# Mutations in a nanobody against a RelE family toxin

The target was the RelE family toxin component of a toxin-antitoxin system: MEALFEAAFLKAVRKHAAIRKLVQKKVDMIIEDPVAVGEPLKGNWQGFYSCPVKRNFIIIYLYCDVCRKKGDDVVVACSDCERNQDHTIKFVLLAPHDKAYGK

The starting nanobody, numbered sequentially, was: QVQLQESGGGLVQPGSSLRLSCAASGFNFERYWMHWVRQAPGKGPEWVSIIIGRGGATNYATSVKGRFSISRDNPSKTLYLQMNSLRPEDSAVYYCARGGSGRYLDDDEDRAYDYRGQGTQVTVSS

Predicted complex (target, then binder):
């Protein structure tokens, strides 16, 4: 399983250093079983998954295999979708739980 | 050649609004997730907001949530940041940035951005 980290995710991990070990643990769990560990998002976030970190934060990620298989890649529109192989996970956001949905 | 050109900055009073624009050229704009990033004097870059390629999903830094709104117009290849209720701490050079990815959790986030514009200055001062 290959992992890619968006700049916003990396920035948030550095900003919230106190939970970095917990974030790493969840990242490792997601890499091992991305469909079982997280929940698929709906609406504006169609095609993304979420996984909580403690009760205060949420990881938002893509599982590229499922994204392509379900046709969500048309909406998500990654620049590197054609280059990413199967078994690729993109970690997009680490955000406070009630603000993870952007609106 | 990839180009990102920010505009719309200025000197305003606290509580004012500004709308920033970012004109993109030289790449397939609609295929790229876009970000706003800001940098105040003597500080490192601060991530502000993200919007995905089709414009549905957005997110914001806690410091700006509820006051700032990111949007894009893919036909005109333009990214926007509507900034309301501006505060002195919002003063910075604002950059639009083309999304990219790092390979390791401890990667420098600045290297994960694919390209940045030259920026536009926003100054909020009484």
């Amino acid at each position: 399983m290959e992992a890619l980290f968006e700049a916003a995710f990396l920035k948030a991990v550095r900003k919230h250093a106190a939970i970095r070990k917990l974030v790493q643990k969840k990242v490792d769990m997601i890499i091992e079983d991305p469909v079982a560990v997280g929940e698929p998002l709906k609406g504006n976030w169609q095609g993304f998954y979420s996984c909580p970190v403690k009760r205060n934060f949420i990881i938002i990620y893509l599982y590229c295999d499922v994204c392509r298989k379900k046709g969500d890649d048309v909406v998500v529109a990654c620049s590197d979708c054609e280059r990413n192989q199967d078994h690729t996970i993109k970690f997009v956001l680490l955000a406070p739980h009630d603000k993870a949905y952007g609106k | 050649q990839v180009q990102l050109q920010e505009s719309g900055g200025g000197l305003v009073q606290p509580g004012s609004s500004l709308r920033l624009s970012c004109a993109a050229s030289g790449f397939n704009f609609e295929r790229y997730w876009m970000h706003w990033v800001r940098q105040a004097p003597g500080k490192g870059p601060e991530w502000v907001s993200i919007i995905i390629g089709r414009g549905g999903a957005t997110n914001y830094a806690t410091s700006v949530k509820g006051r700032f709104s990111i949007s894009r117009d893919n036909p005109s290849k333009t990214l926007y940041l509507q900034m309301n209720s501006l505060r002195p701490e919002d003063s910075a050079v604002y950059y639009c940035a083309r999304g990219g990815s790092g390979r390791y959790l401890d990667d420098d986030e600045d290297r994960a951005y694919d390209y940045r514009g030259q920026g536009t200055q926003v100054t909020v001062s009484s």

Structures and binding effects alike were computed rather than measured.

1. Let's talk about D107V with Y113E, both in CDR3. Binder D107 grazed target L10, and Y113 rested on A7 in the same helix. The pair was predicted to hurt binding badly and was dropped. No reliable pose emerged, so contacts could not explain the loss, and neither mutation could be singled out.

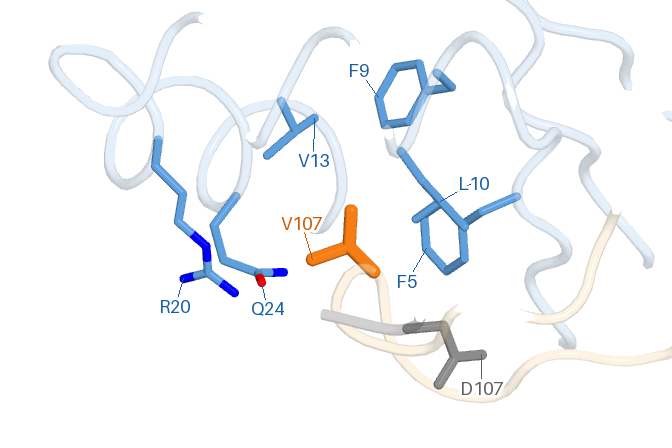
D107V laid onto the earlier pose near target F5, F9, L10 and V13, with the old side chain gray, the new one orange and target residues blue. These views use one predicted model apiece and draw its polar contacts as dashes; the discussion ignores those that don't recur across predictions.

2. S101Y and E109D changed two CDR3 residues: S101 hydrogen-bonded to target E6, while E109 lay along target A7, L10, K11 and R14, salt-bridging the last two. Against the baseline, the pair won on predicted binding and was kept. Y101 covered target L4, F5, E6 and K90, D109 retained the salt bridges, and binder H35 and G100 gained hydrogen bonds to E6. The ring's broader packing was a plausible cause, though neither mutation was tested alone.

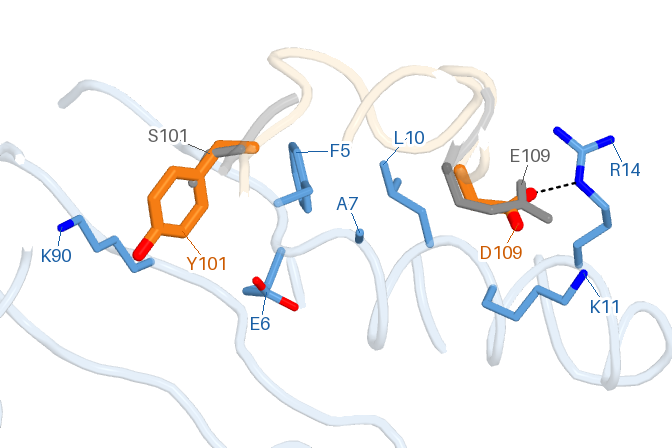
S101Y and E109D with target F5, E6, A7, L10, K11, R14 and K90.

3. Y104V shrank a CDR3 residue that only brushed target F5 and L10. With this mutation, the complex was expected to be about as stable as before, so the baseline stood. Valine made the same faint contacts, suggesting that the ring contributed little. A new salt bridge from binder D106 to target R20 brought no evident gain.

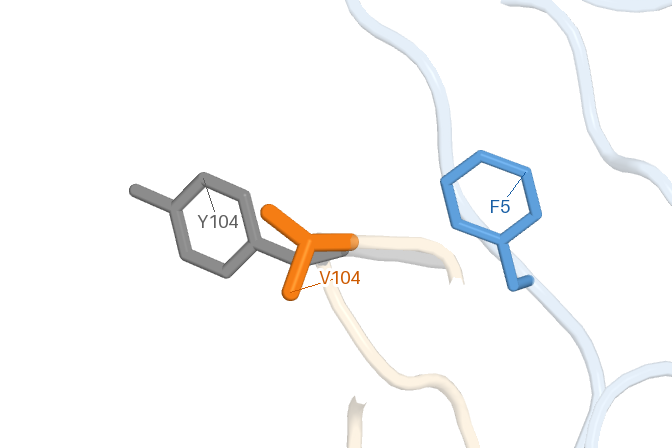
Y104V beside target F5.

4. G100E added an acidic side chain in CDR3, where the glycine backbone hydrogen-bonded to target E6 and A7. The computed verdict was destabilizing, and glycine stayed. E100 lost those bonds and merely skimmed target F5, E6 and A7. A side chain probably disturbed the loop's close fit.

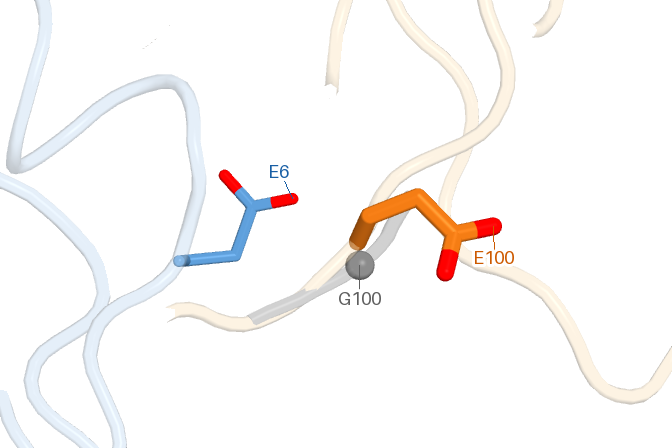
G100E beside target E6.

5. Consider Y32S, which removed a CDR1 ring lying against target S79. It helped predicted binding and joined the baseline. Serine hardly reached target A77 and S79, while neighbouring binder R31 shifted its packing from S79 to A77. The smaller residue may have let CDR1 settle more comfortably against this target loop.

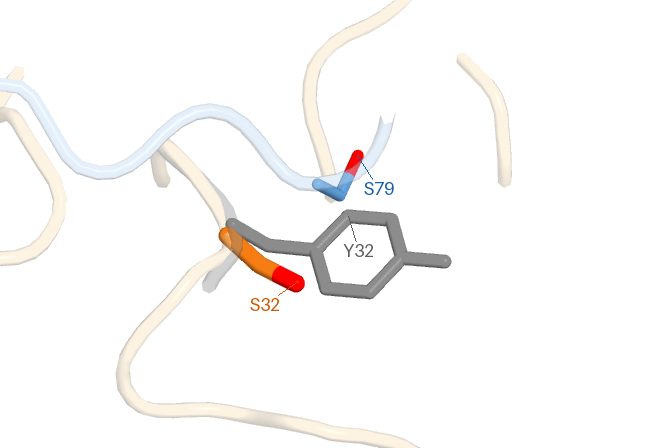
Y32S beside target S79.

6. G100L put a hydrophobic side chain on the glycine whose backbone paired with that of target A7. It lost to the baseline on modelled binding and was discarded. The backbone bond disappeared, and binder Y101 slipped off target F5. Since leucine is neutral, the difficulty here seemed to be space or backbone shape more than charge.

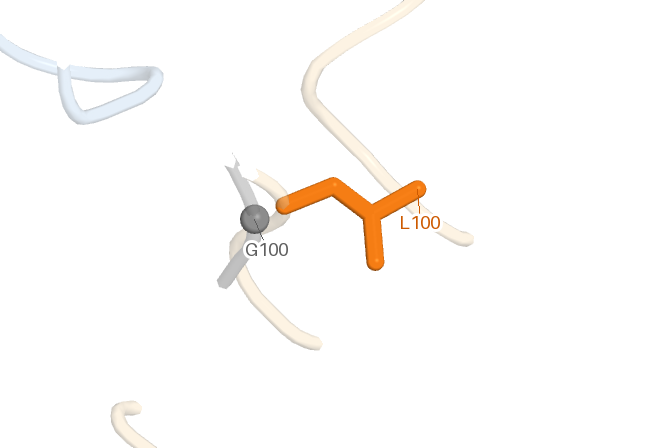
G100L, with no target residue close enough to be drawn.

7. G100F placed an aromatic ring at the same backbone contact with target A7. Given this mutation, the complex was predicted to be less stable, and glycine again stayed. F100 kept the bond and leaned on A7, but binder P45, D108 and D109 lost contacts with target K11, R14 and L10, respectively. Accommodating the ring apparently cost contacts along the helix.

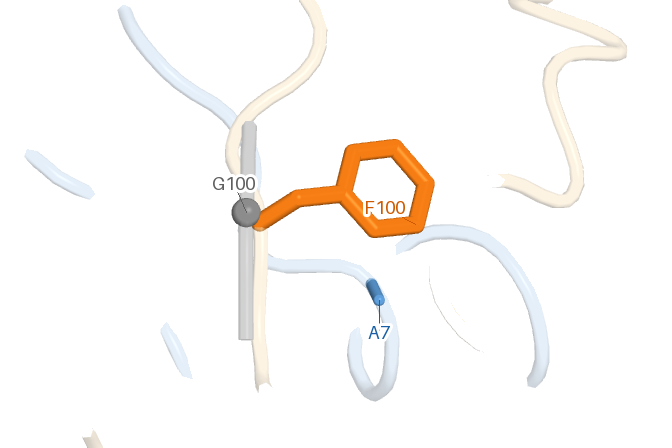
G100F beside target A7.

8. G102K and Y113R added positive charges to CDR3, where G102 paired with the backbone of target F5 and Y113 touched target A7. The prediction was strongly destabilizing, and both were dropped. K102 kept the backbone bond and reached target L10, but R113 found no stable partner. Binder L105, D108 and D109 also lost helix contacts. Extra positive charge may have been unwelcome near target K11 and R14, though each mutation's share was unknown.

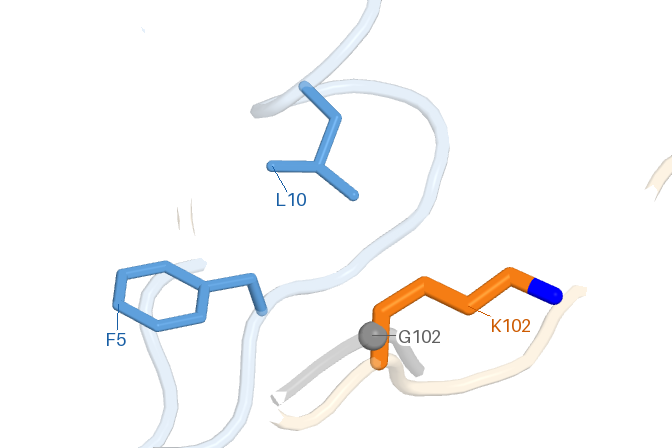
G102K with target F5 and L10.

9. Take R31K with Y101T. Binder R31 lay against target A77 and C78 and hydrogen-bonded to the backbones of C78 and S79, while Y101 covered target L4, F5, E6 and K90. The pair hurt predicted binding and was rejected. K31 retained only the S79 bond, T101 fell short of K90, and binder H35 lost its bond to E6. Reduced reach at either position could have been responsible.

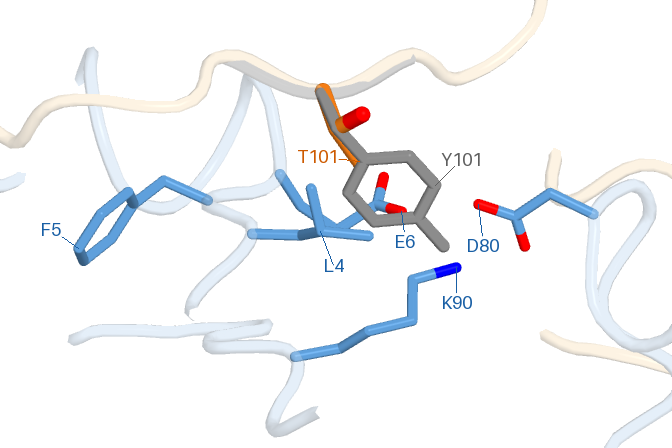
Y101T with target L4, F5, E6, D80 and K90.

10. D106W enlarged a CDR3 residue in marginal contact with target R20. It roughly tied with the baseline on computed binding and was not kept. Tryptophan only grazed target Q24, so this position probably offered too little surface for a large ring to bury.

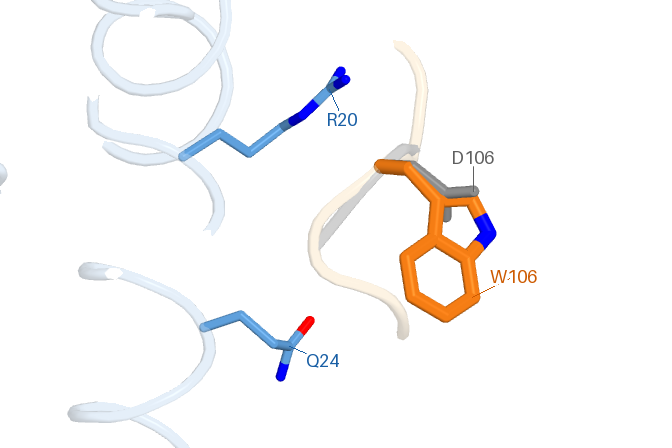
D106W with target R20 and Q24.

11. R54I replaced a CDR2 arginine that hydrogen-bonded to the backbone of target V74 and rested on V75. With isoleucine there, the complex was expected to be about equally stable, and arginine stayed. I54 still lay against V75 and formed a backbone bond with it, which may have offset the lost V74 bond.

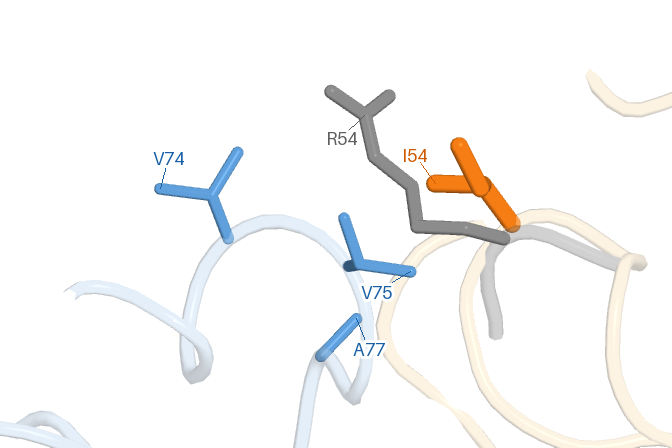
R54I with target V74, V75 and A77.

12. R31K with Y101V altered the arginine holding target A77 to S79 and the tyrosine spanning target L4 to E6 and K90. The modelled verdict was destabilizing, so the baseline held. K31 kept only its S79 bond, V101 missed K90, and binder H35 and W47 let go of target E6 and L93, respectively. Extra packing by binder W33 and I52 apparently did not compensate. As with threonine, valine's effect could not be separated from that of R31K.

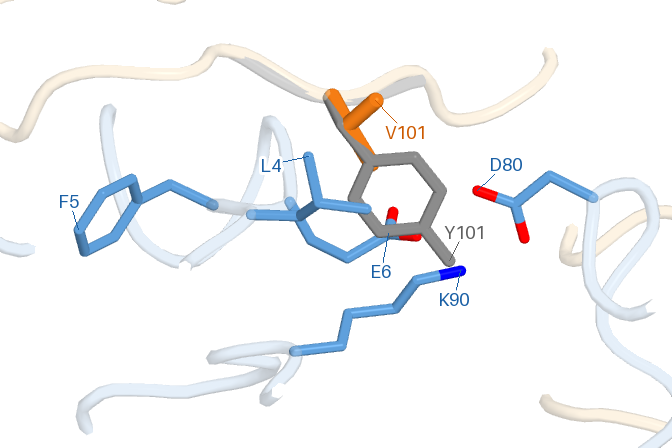
Y101V with target L4, F5, E6, D80 and K90.

13. Let's turn to Y113F, which removed the hydroxyl from the ring resting on target A7. It was predicted to help binding and was carried forward. F113 contacted target A8 and K11 as well as A7. Without the polar group, the ring probably nestled more easily against the alanines and the hydrocarbon stretch of the lysine.

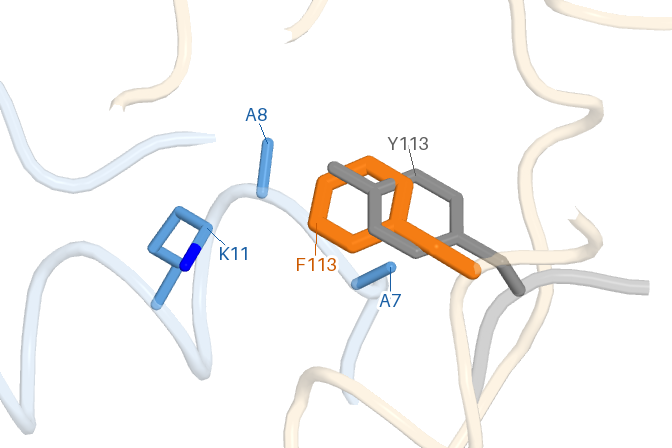
Y113F with target A7, A8 and K11.

14. D110G and F113L changed a CDR3 aspartate salt-bridged to target K11 and the ring covering target A7, A8 and K11. Against the baseline, they lost on predicted binding and were dropped. G110 made no lasting contact, L113 reached only A7, and binder W47 and I50 came off target L93. The missing charge, the smaller side chain at 113, or both may have loosened the fit.

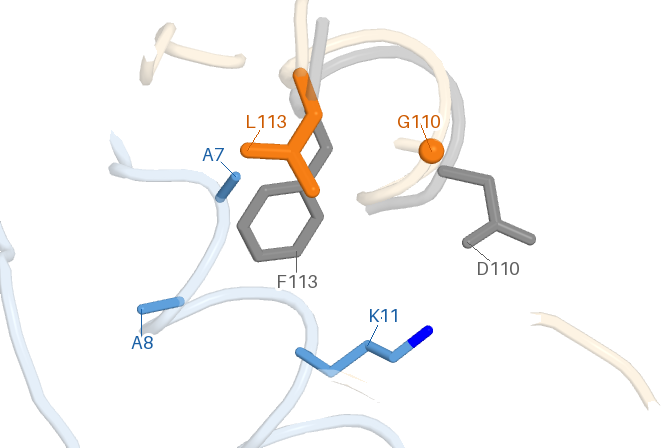
D110G and F113L with target A7, A8 and K11.

15. R54D and Y101Q replaced the arginine on target V74 and V75 and the tyrosine on target L4, F5, E6 and K90. With both mutations, the complex was expected to be less stable, and neither was kept. D54 scarcely met V75. Q101 hydrogen-bonded to target E6 and D80 but gave up F5 and K90, and binder H35 lost its E6 bond. The new polar contacts seemingly could not repay the combined losses.

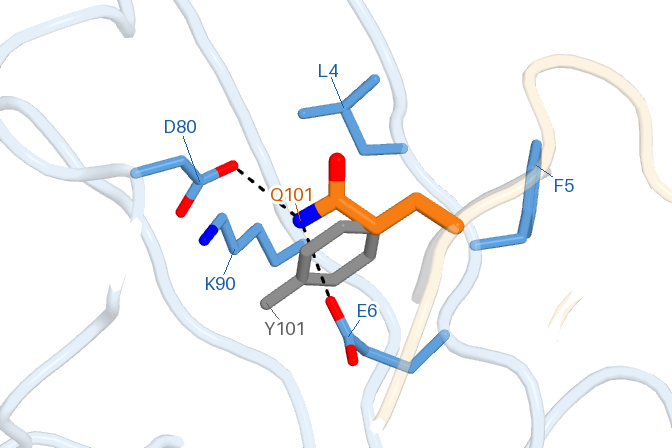
Y101Q with target L4, F5, E6, D80 and K90.

16. D108G removed a CDR3 carboxylate paired with target R14. The computed verdict was about neutral, leaving the baseline unchanged. Glycine only skirted target L10 and R14. The salt bridge may have been dispensable because binder D109 also engaged R14.

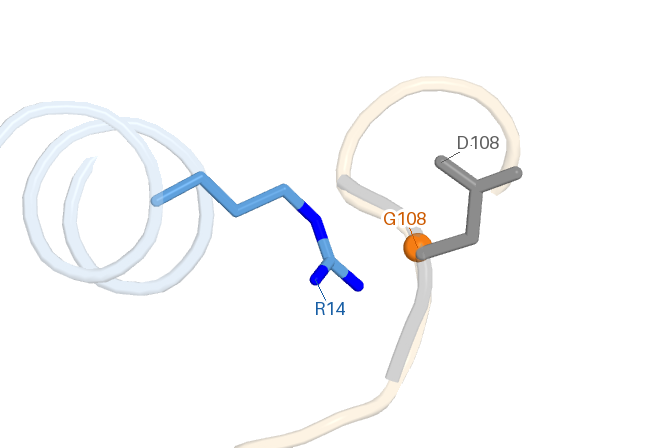
D108G beside target R14.

17. Consider G56A with R103L. The G56 backbone in CDR2 hydrogen-bonded to target N44, and R103 in CDR3 formed a salt bridge with target E2. The pair left predicted binding essentially unchanged and was not adopted. Both interactions gave way to glancing contacts, suggesting that they added little, as is common for polar contacts that compete with water.

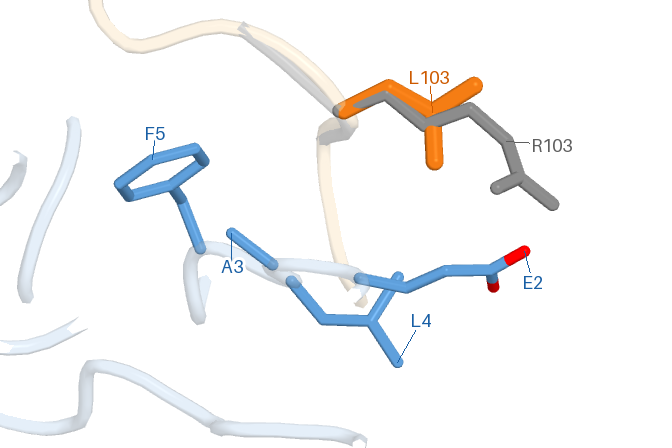
R103L with target E2, A3, L4 and F5.

The best design was variant 13, which carried Y32S, S101Y, E109D and Y113F. It had a confidently modelled interface and was predicted to bind far better than the start: QVQLQESGGGLVQPGSSLRLSCAASGFNFERSWMHWVRQAPGKGPEWVSIIIGRGGATNYATSVKGRFSISRDNPSKTLYLQMNSLRPEDSAVYYCARGGYGRYLDDDDDRAFDYRGQGTQVTVSS

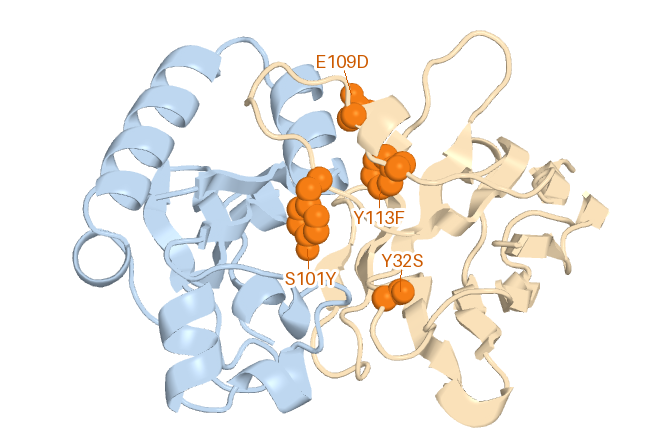
The final complex, with the target pale blue, the binder pale orange and the side chains changed from the start as orange spheres.

The predictions favored a CDR3 lying close along the target's first strand and helix. Binder G100 and G102 supplied backbone bonds, Y101 reached across to target K90, and hydrophobic L105 sat against target F5, F9 and V13. Phenylalanine was preferred over tyrosine at binder position 113, while acidic D109 and D110 met the helix's basic patch of K11 and R14.

In CDR1, the favored arrangement was R31 along target A77 to S79, with a small serine at 32. Binder W33 covered a largely hydrophobic patch around target F48, V76 and V92, and binder W47 and I50 met target L93, although these binder residues were never mutated.

The clearest thing to avoid was a side chain at binder position 100, where every replacement weakened predicted binding. Variants with a charge at 113 or without the ring at 101 or 113 were also disfavored, though each carried a second mutation. R54I, Y104V, D106W, D108G and the G56A and R103L pair were tolerated without predicted gain.